Target, a thioredoxin fold protein from Giardia intestinalis: MYLELNALSNAYAVDVAIQHETARIVVVRFGLPDTAACTEMDELLAETMVRLSRMAIFYVVDRNVVSGFDELYELEDDDFALLFYYKGRRMQCDFGRFGRYKLTIVPPSTDTFIDLISELYYNAQLGRFSCTSPWQP

Starting design, a 94-residue minibinder: KELTEEEKKERDELLNKLAEMFIQYQIKAKKIVKKSGGDIELARKGIEELAEELAKDALKEATEKNLELVLDGIEIYVKPLYNILEEFIDNVNQ

Predicted structure:
Amino acid sequence: MYLELNALSNAYAVDVAIQHETARIVVVRFGLPDTAACTEMDELLAETMVRLSRMAIFYVVDRNVVSGFDELYELEDDDFALLFYYKGRRMQCDFGRFGRYKLTIVPPSTDTFIDLISELYYNAQLGRFSCTSPWQP
Amino acid sequence: KELTEEEKKERDELLNKLAEMFIQYQIKAKKIVKKSGGDIELARKGIEELAEELAKDALKEATEKNLELVLDGIEIYVKPLYNILEEFIDNVNQ
């Protein structure tokens, strides 16, 4: 983990990040940075950030710093969640029993995560805001 | 033309206040579509009324100095309410 992730420190910054990216998937990790699962997810994001830069841009939000999103996205029981957006609209991805709009389990490998982002990106390019994950946790 | 440090602080405080208001309106929008029980037109009407309420609430923050900024914010924040409606419609039609 050698690159710093882009942290968003207030609700306005989150809105700007989501609303103004016009070409790429916006990936936002909402979470509690002191937890093991959130740290593991952040390491995976840092490891894949450059390789995925043409398809996605990554942001992190500390839920202790920015309030309101816990209720909006039902995050109270999650150490972290990834949400995905394209052109200001949330993308839904069906992870089977783990839900349809947030990823709360760390993918087992960088290749798995790259496949997920690629699937989201290809569907977004077709004007679709939902897809089935190529990986089912 | 360049803003003073005090003017930048006031602008940033307004923008964050509007963004926090928007989080609350998204929460309300999700409740509206859930309560509609699959009735698309009931959900649409509820979202349209909610968007009008958002505009009214945001305009309470408007002054002569910041009016354009508030109006731009309203345009930005109304679209996501309709995106919540569109997600609901897509799910019902499946």

The site combined two helical stretches of the target with a loop carrying R89 and R90. On binder helix 1, L15, N16 and A19 met the target around A11 and Y12, while I23, Q26, I27 and K30 covered the target patch of G68, F69, E71 and L72. Binder helix 3 ran past target D15 and Q19 to the loop, where its E87 and D90 paired with the arginines.

All structures and binding outcomes here were computational predictions, and none was measured. Each trial altered the best binder so far, called the parent sequence.

## Trial 1: L15F+I27L

Binder L15 lay against target Y12, and binder I27 against target E71 and L72. Changing both left the modelled interaction about as strong as before, so the parent sequence stayed. F15 and L27 kept the same partners, which suggests that these hydrophobic replacements were tolerated together but added nothing.

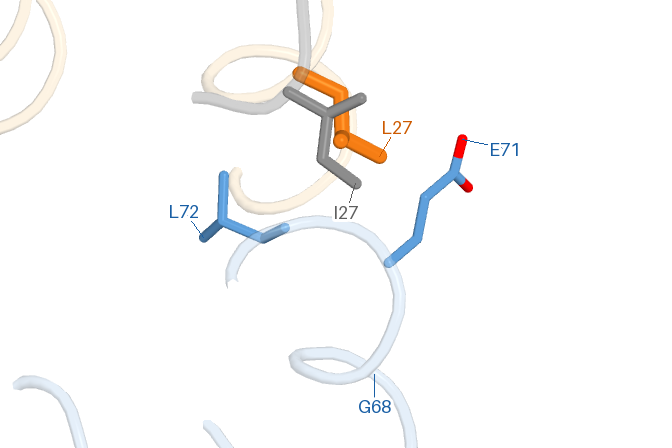
I27L beside target G68, E71 and L72, with the old side chain in gray, the new one in orange and target residues in blue. Each close-up shows one of several predicted models, with close polar atoms joined by dashes; the text counts only contacts that most of the models share.

## Trial 2: K31R

K31, on binder helix 1, had no lasting contact with the target. Arginine came out level in the prediction and was not kept. R31 did form a salt bridge with target E71, but an exposed ion pair may gain little over leaving both charges in water.

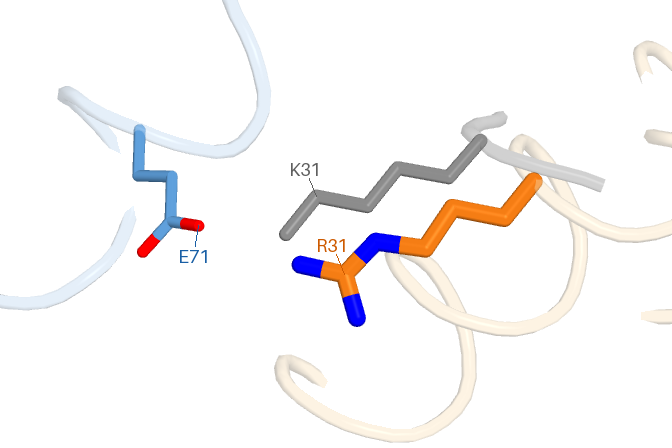
K31R shown with target E71.

## Trial 3: L15Y+I27H

Rings with polar atoms replaced the binder leucine on target Y12 and the isoleucine on target E71 and L72. The modelled interaction got far weaker. The binder could no longer be placed reliably, leaving no new contacts to interpret. Histidine may have suited target L72 poorly, though its effect could not be separated from the tyrosine's.

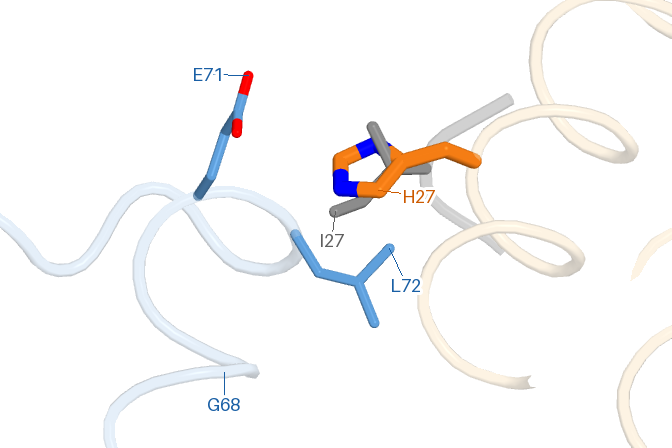
I27H near target G68, E71 and L72.

## Trial 4: Q26I+N91S

Binder Q26 rested on target L72, while binder N91 only grazed target Q92. This pair fell far behind in the prediction, with no dependable bound arrangement. A side chain branched close to the backbone might have fitted badly at position 26, but neither change was tried alone.

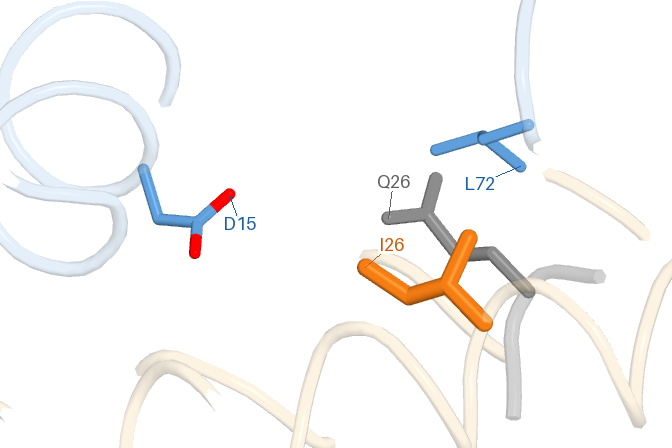
Q26I with target D15 and L72.

## Trial 5: Q26F+I27N

Binder Q26 and I27 both leaned on target L72, and the isoleucine also reached target E71. The changes were predicted to diminish binding sharply, and the model of the complex became uncertain. Asparagine may have removed useful nonpolar contact, phenylalanine may have crowded the patch, or both.

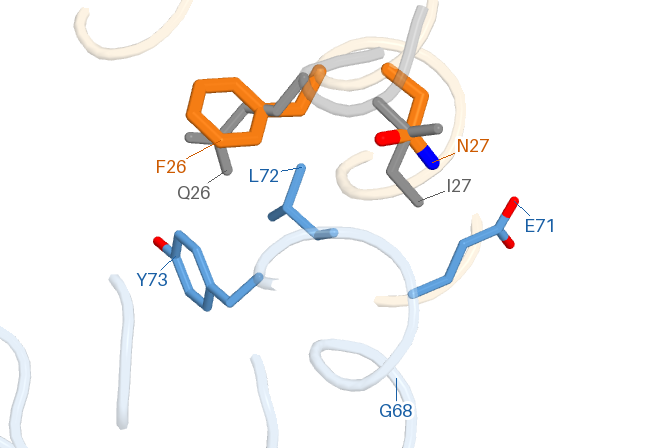
Q26F+I27N facing target G68, E71, L72 and Y73.

## Trial 6: I27Y

The binder isoleucine touching target E71 and L72 was now changed alone. Tyrosine came out behind in the prediction. Y27 kept both partners and hydrogen-bonded to the backbone of target L72, and binder K30 also settled against that leucine. These added contacts did not explain the loss; perhaps a flat ring fitted less comfortably than a compact aliphatic group.

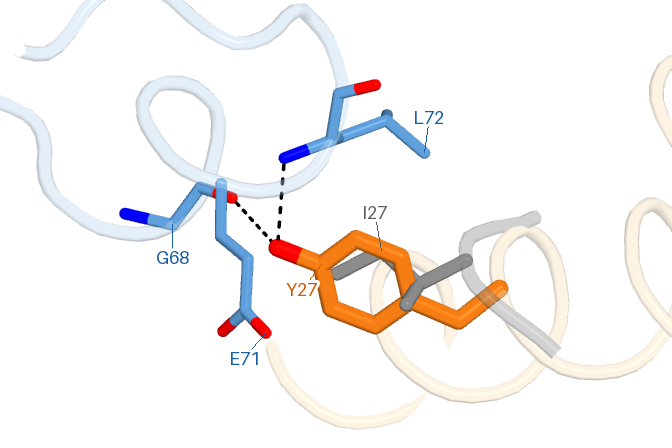
I27Y next to target G68, E71 and L72.

## Trial 7: I27W

Tryptophan took the place of the same isoleucine over target E71 and L72. The modelled interaction got weaker. W27 touched target L72 but lost E71, consistent with a position that accommodated isoleucine or leucine more readily than a bulky aromatic.

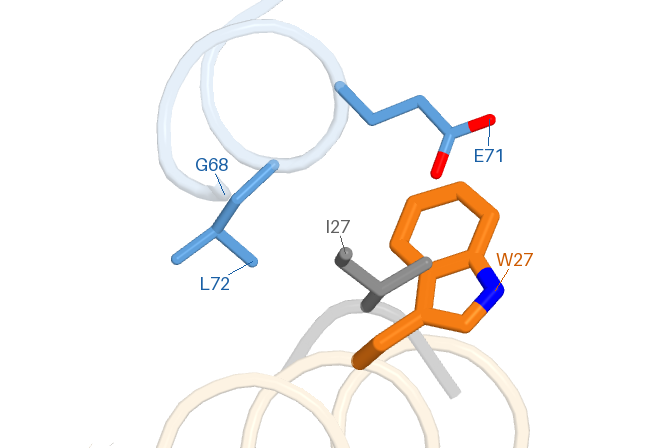
I27W alongside target G68, E71 and L72.

## Trial 8: A19P+D90G

Binder A19 sat against target A11 and Y12, and binder D90 formed a salt bridge with target R89. Predicted binding dropped steeply, and no trustworthy placement emerged. Proline lacks the amide hydrogen a helix needs and could have distorted helix 1, while glycine removed a charge and could have loosened helix 3. Either might have been responsible.

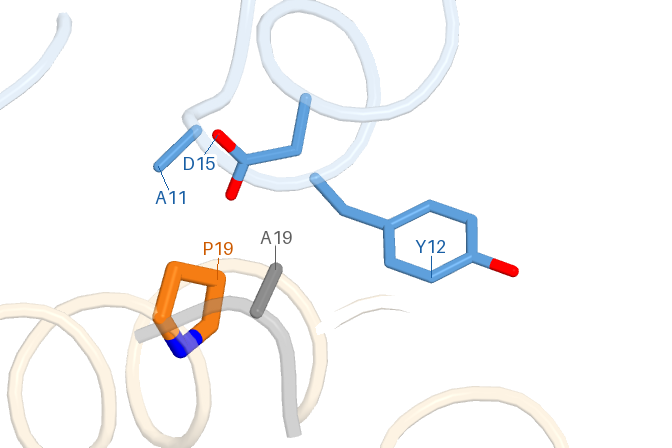
A19P with target A11, Y12 and D15.

## Trial 9: E87Q

Binder E87 formed a salt bridge with target R90. Its neutral counterpart made little difference to the prediction, and the starting design remained the parent sequence. Q87 instead lay against target Q92 and hydrogen-bonded to it, plausibly offsetting the lost ion pair.

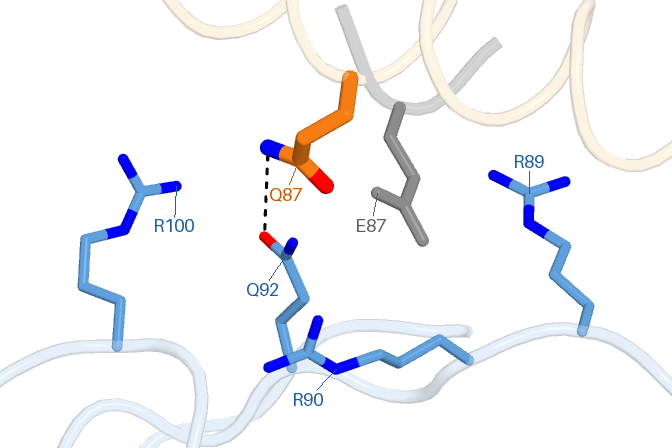
E87Q among target R89, R90, Q92 and R100.

## Trial 10: G73R

G73, in binder helix 3, made no consistent contact with the target. Arginine was predicted to boost binding, and this variant became the parent sequence. R73 formed a salt bridge with target D15. Elsewhere, binder K31 paired with target E71, while binder D90 lost its bridge to target R89. The gain probably came from reaching the aspartate, perhaps helped by replacing a flexible glycine within a helix.

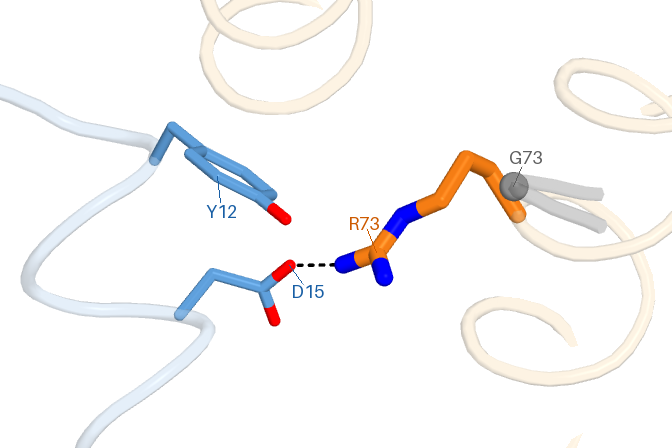
G73R beside target Y12 and D15.

## Trial 11: E20Q

Binder E20 only brushed target A11. With glutamine, predicted binding was essentially unchanged, and the change was dropped. Q20 made fuller contact with target A11 and hydrogen-bonded to the backbone of target S67. That bond may merely have replaced one to water.

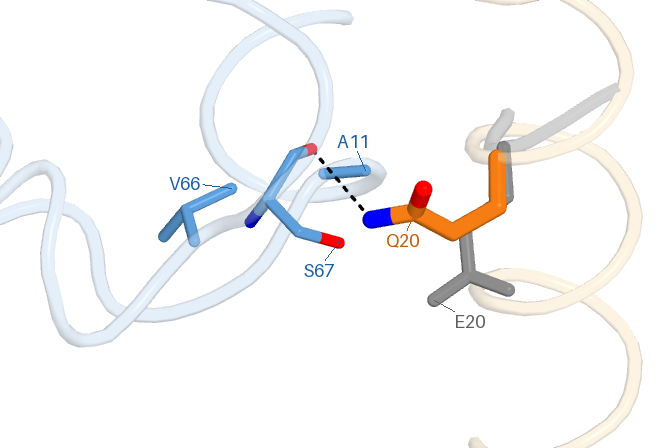
E20Q near target A11, V66 and S67.

## Trial 12: K31M

In this parent sequence, binder K31 formed a salt bridge with target E71. Methionine finished about even in the prediction, so lysine stayed. M31 had no persistent target contact. Together with K31R, this suggested that the bridge mattered little, whether gained or lost.

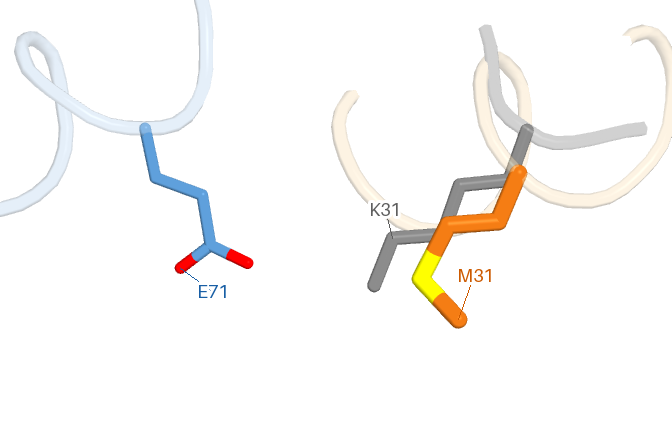
K31M shown with target E71.

## Trial 13: K30V

Binder K30 hydrogen-bonded to the backbone of target L72 and lay near the like charge of target R90. With valine the modelled interaction got stronger, and the change was carried forward. V30 made only glancing contact with target L72, while binder K34 gained a salt bridge to target E74. Relief of charge repulsion, possibly aided by that bridge, seemed to outweigh the lost hydrogen bond.

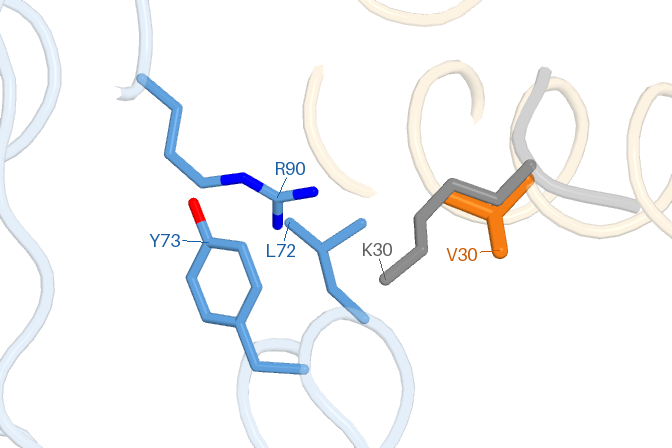
K30V with target L72, Y73 and R90.

## Trial 14: I76L

Binder I76 scarcely reached target Q19. Leucine neither helped nor hurt appreciably in the prediction and was not adopted. L76 had no stable contact with the target, and a new salt bridge between binder E86 and target R89 brought no evident benefit. Neither aliphatic side chain appeared to contribute much here.

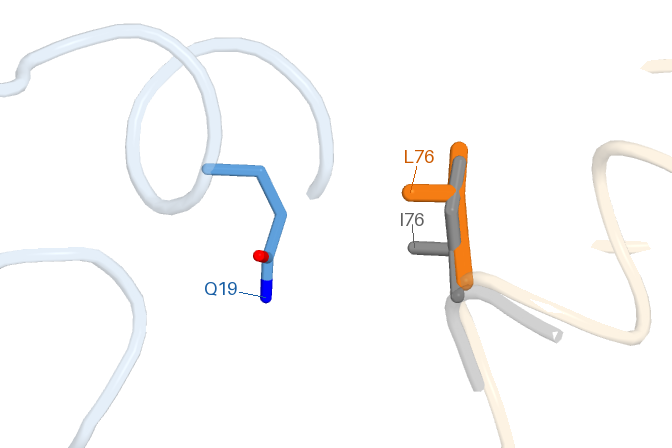
I76L next to target Q19.

## Trial 15: I76K+Y77G

Binder I76 skimmed target Q19, and its neighbour Y77 lay against target D15 and hydrogen-bonded to it. The pair came out ahead in the prediction and entered the parent sequence. The backbone of K76 hydrogen-bonded to target Q19, while G77 had no regular contact. Binder R73 gained packing against target Y12, binder P80 against target Q19, and binder N83 hydrogen-bonded to the backbone of target G88. Removing the large ring may have let helix 3 settle closer, although neither change could be credited alone.

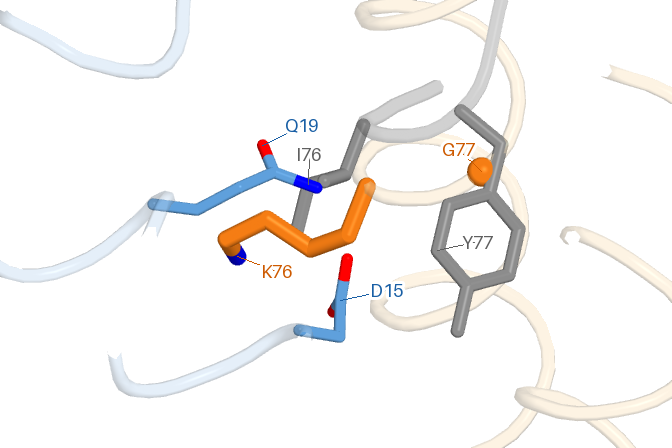
I76K+Y77G beside target D15 and Q19.

## Trial 16: N16L

Binder N16 touched target N10 and hydrogen-bonded to the backbone of target A11 and Y12. The modelled interaction held roughly steady with leucine, and the parent sequence was retained. L16 kept only the contact with target N10. The asparagine's hydrogen bonds may have done little more than repay the cost of taking its amide out of water.

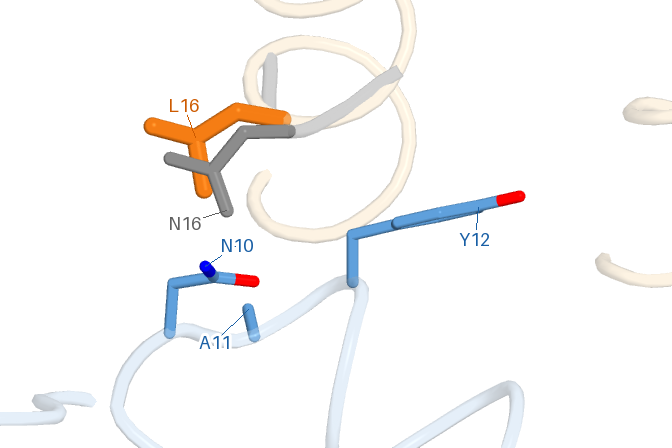
N16L with target N10, A11 and Y12.

## The resulting design and what the predictions favored

The best design carried K30V+G73R+I76K+Y77G and came out far ahead of the start in the prediction, with a confidently modelled interface.

Final sequence: KELTEEEKKERDELLNKLAEMFIQYQIKAVKIVKKSGGDIELARKGIEELAEELAKDALKEATEKNLELVLDRIEKGVKPLYNILEEFIDNVNQ

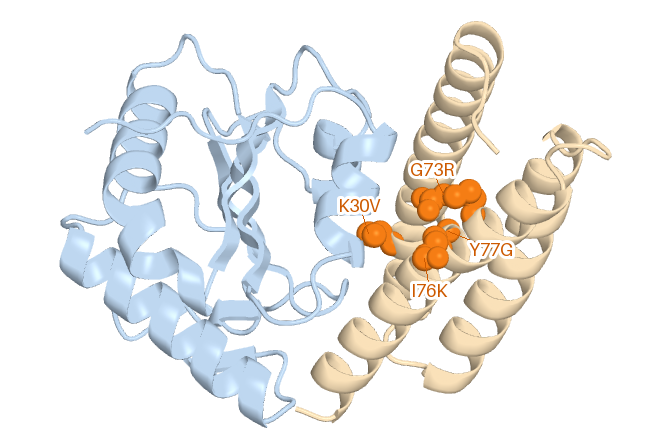
The whole final complex, with the target in pale blue, the binder in pale orange and side chains that differ from the start as orange spheres.

On binder helix 1, the predictions favored a largely nonpolar face: L15 and A19 at target Y12, I23 on target G68 and F69, and Q26 and I27 on target L72. Binder position 27 did best with isoleucine or leucine, and position 30, near target R90, did better with neutral valine than with lysine.

On binder helix 3, they favored arginine at 73 opposite target D15, and lysine at 76 together with glycine at 77 near target Q19. Binder N83, E87, D90 and N91 supplied polar and acidic partners for the target stretch from G88 to Q92, though glutamine served about as well at 87. Adding or removing polar contacts at binder positions 16, 20 and 31 made little difference.

The predictions argued against large aromatics at binder position 27. The steepest predicted losses came from paired changes that included a polar residue at 27, a hydrophobic replacement for Q26 or a proline at 19, so those combinations were the clearest ones to avoid.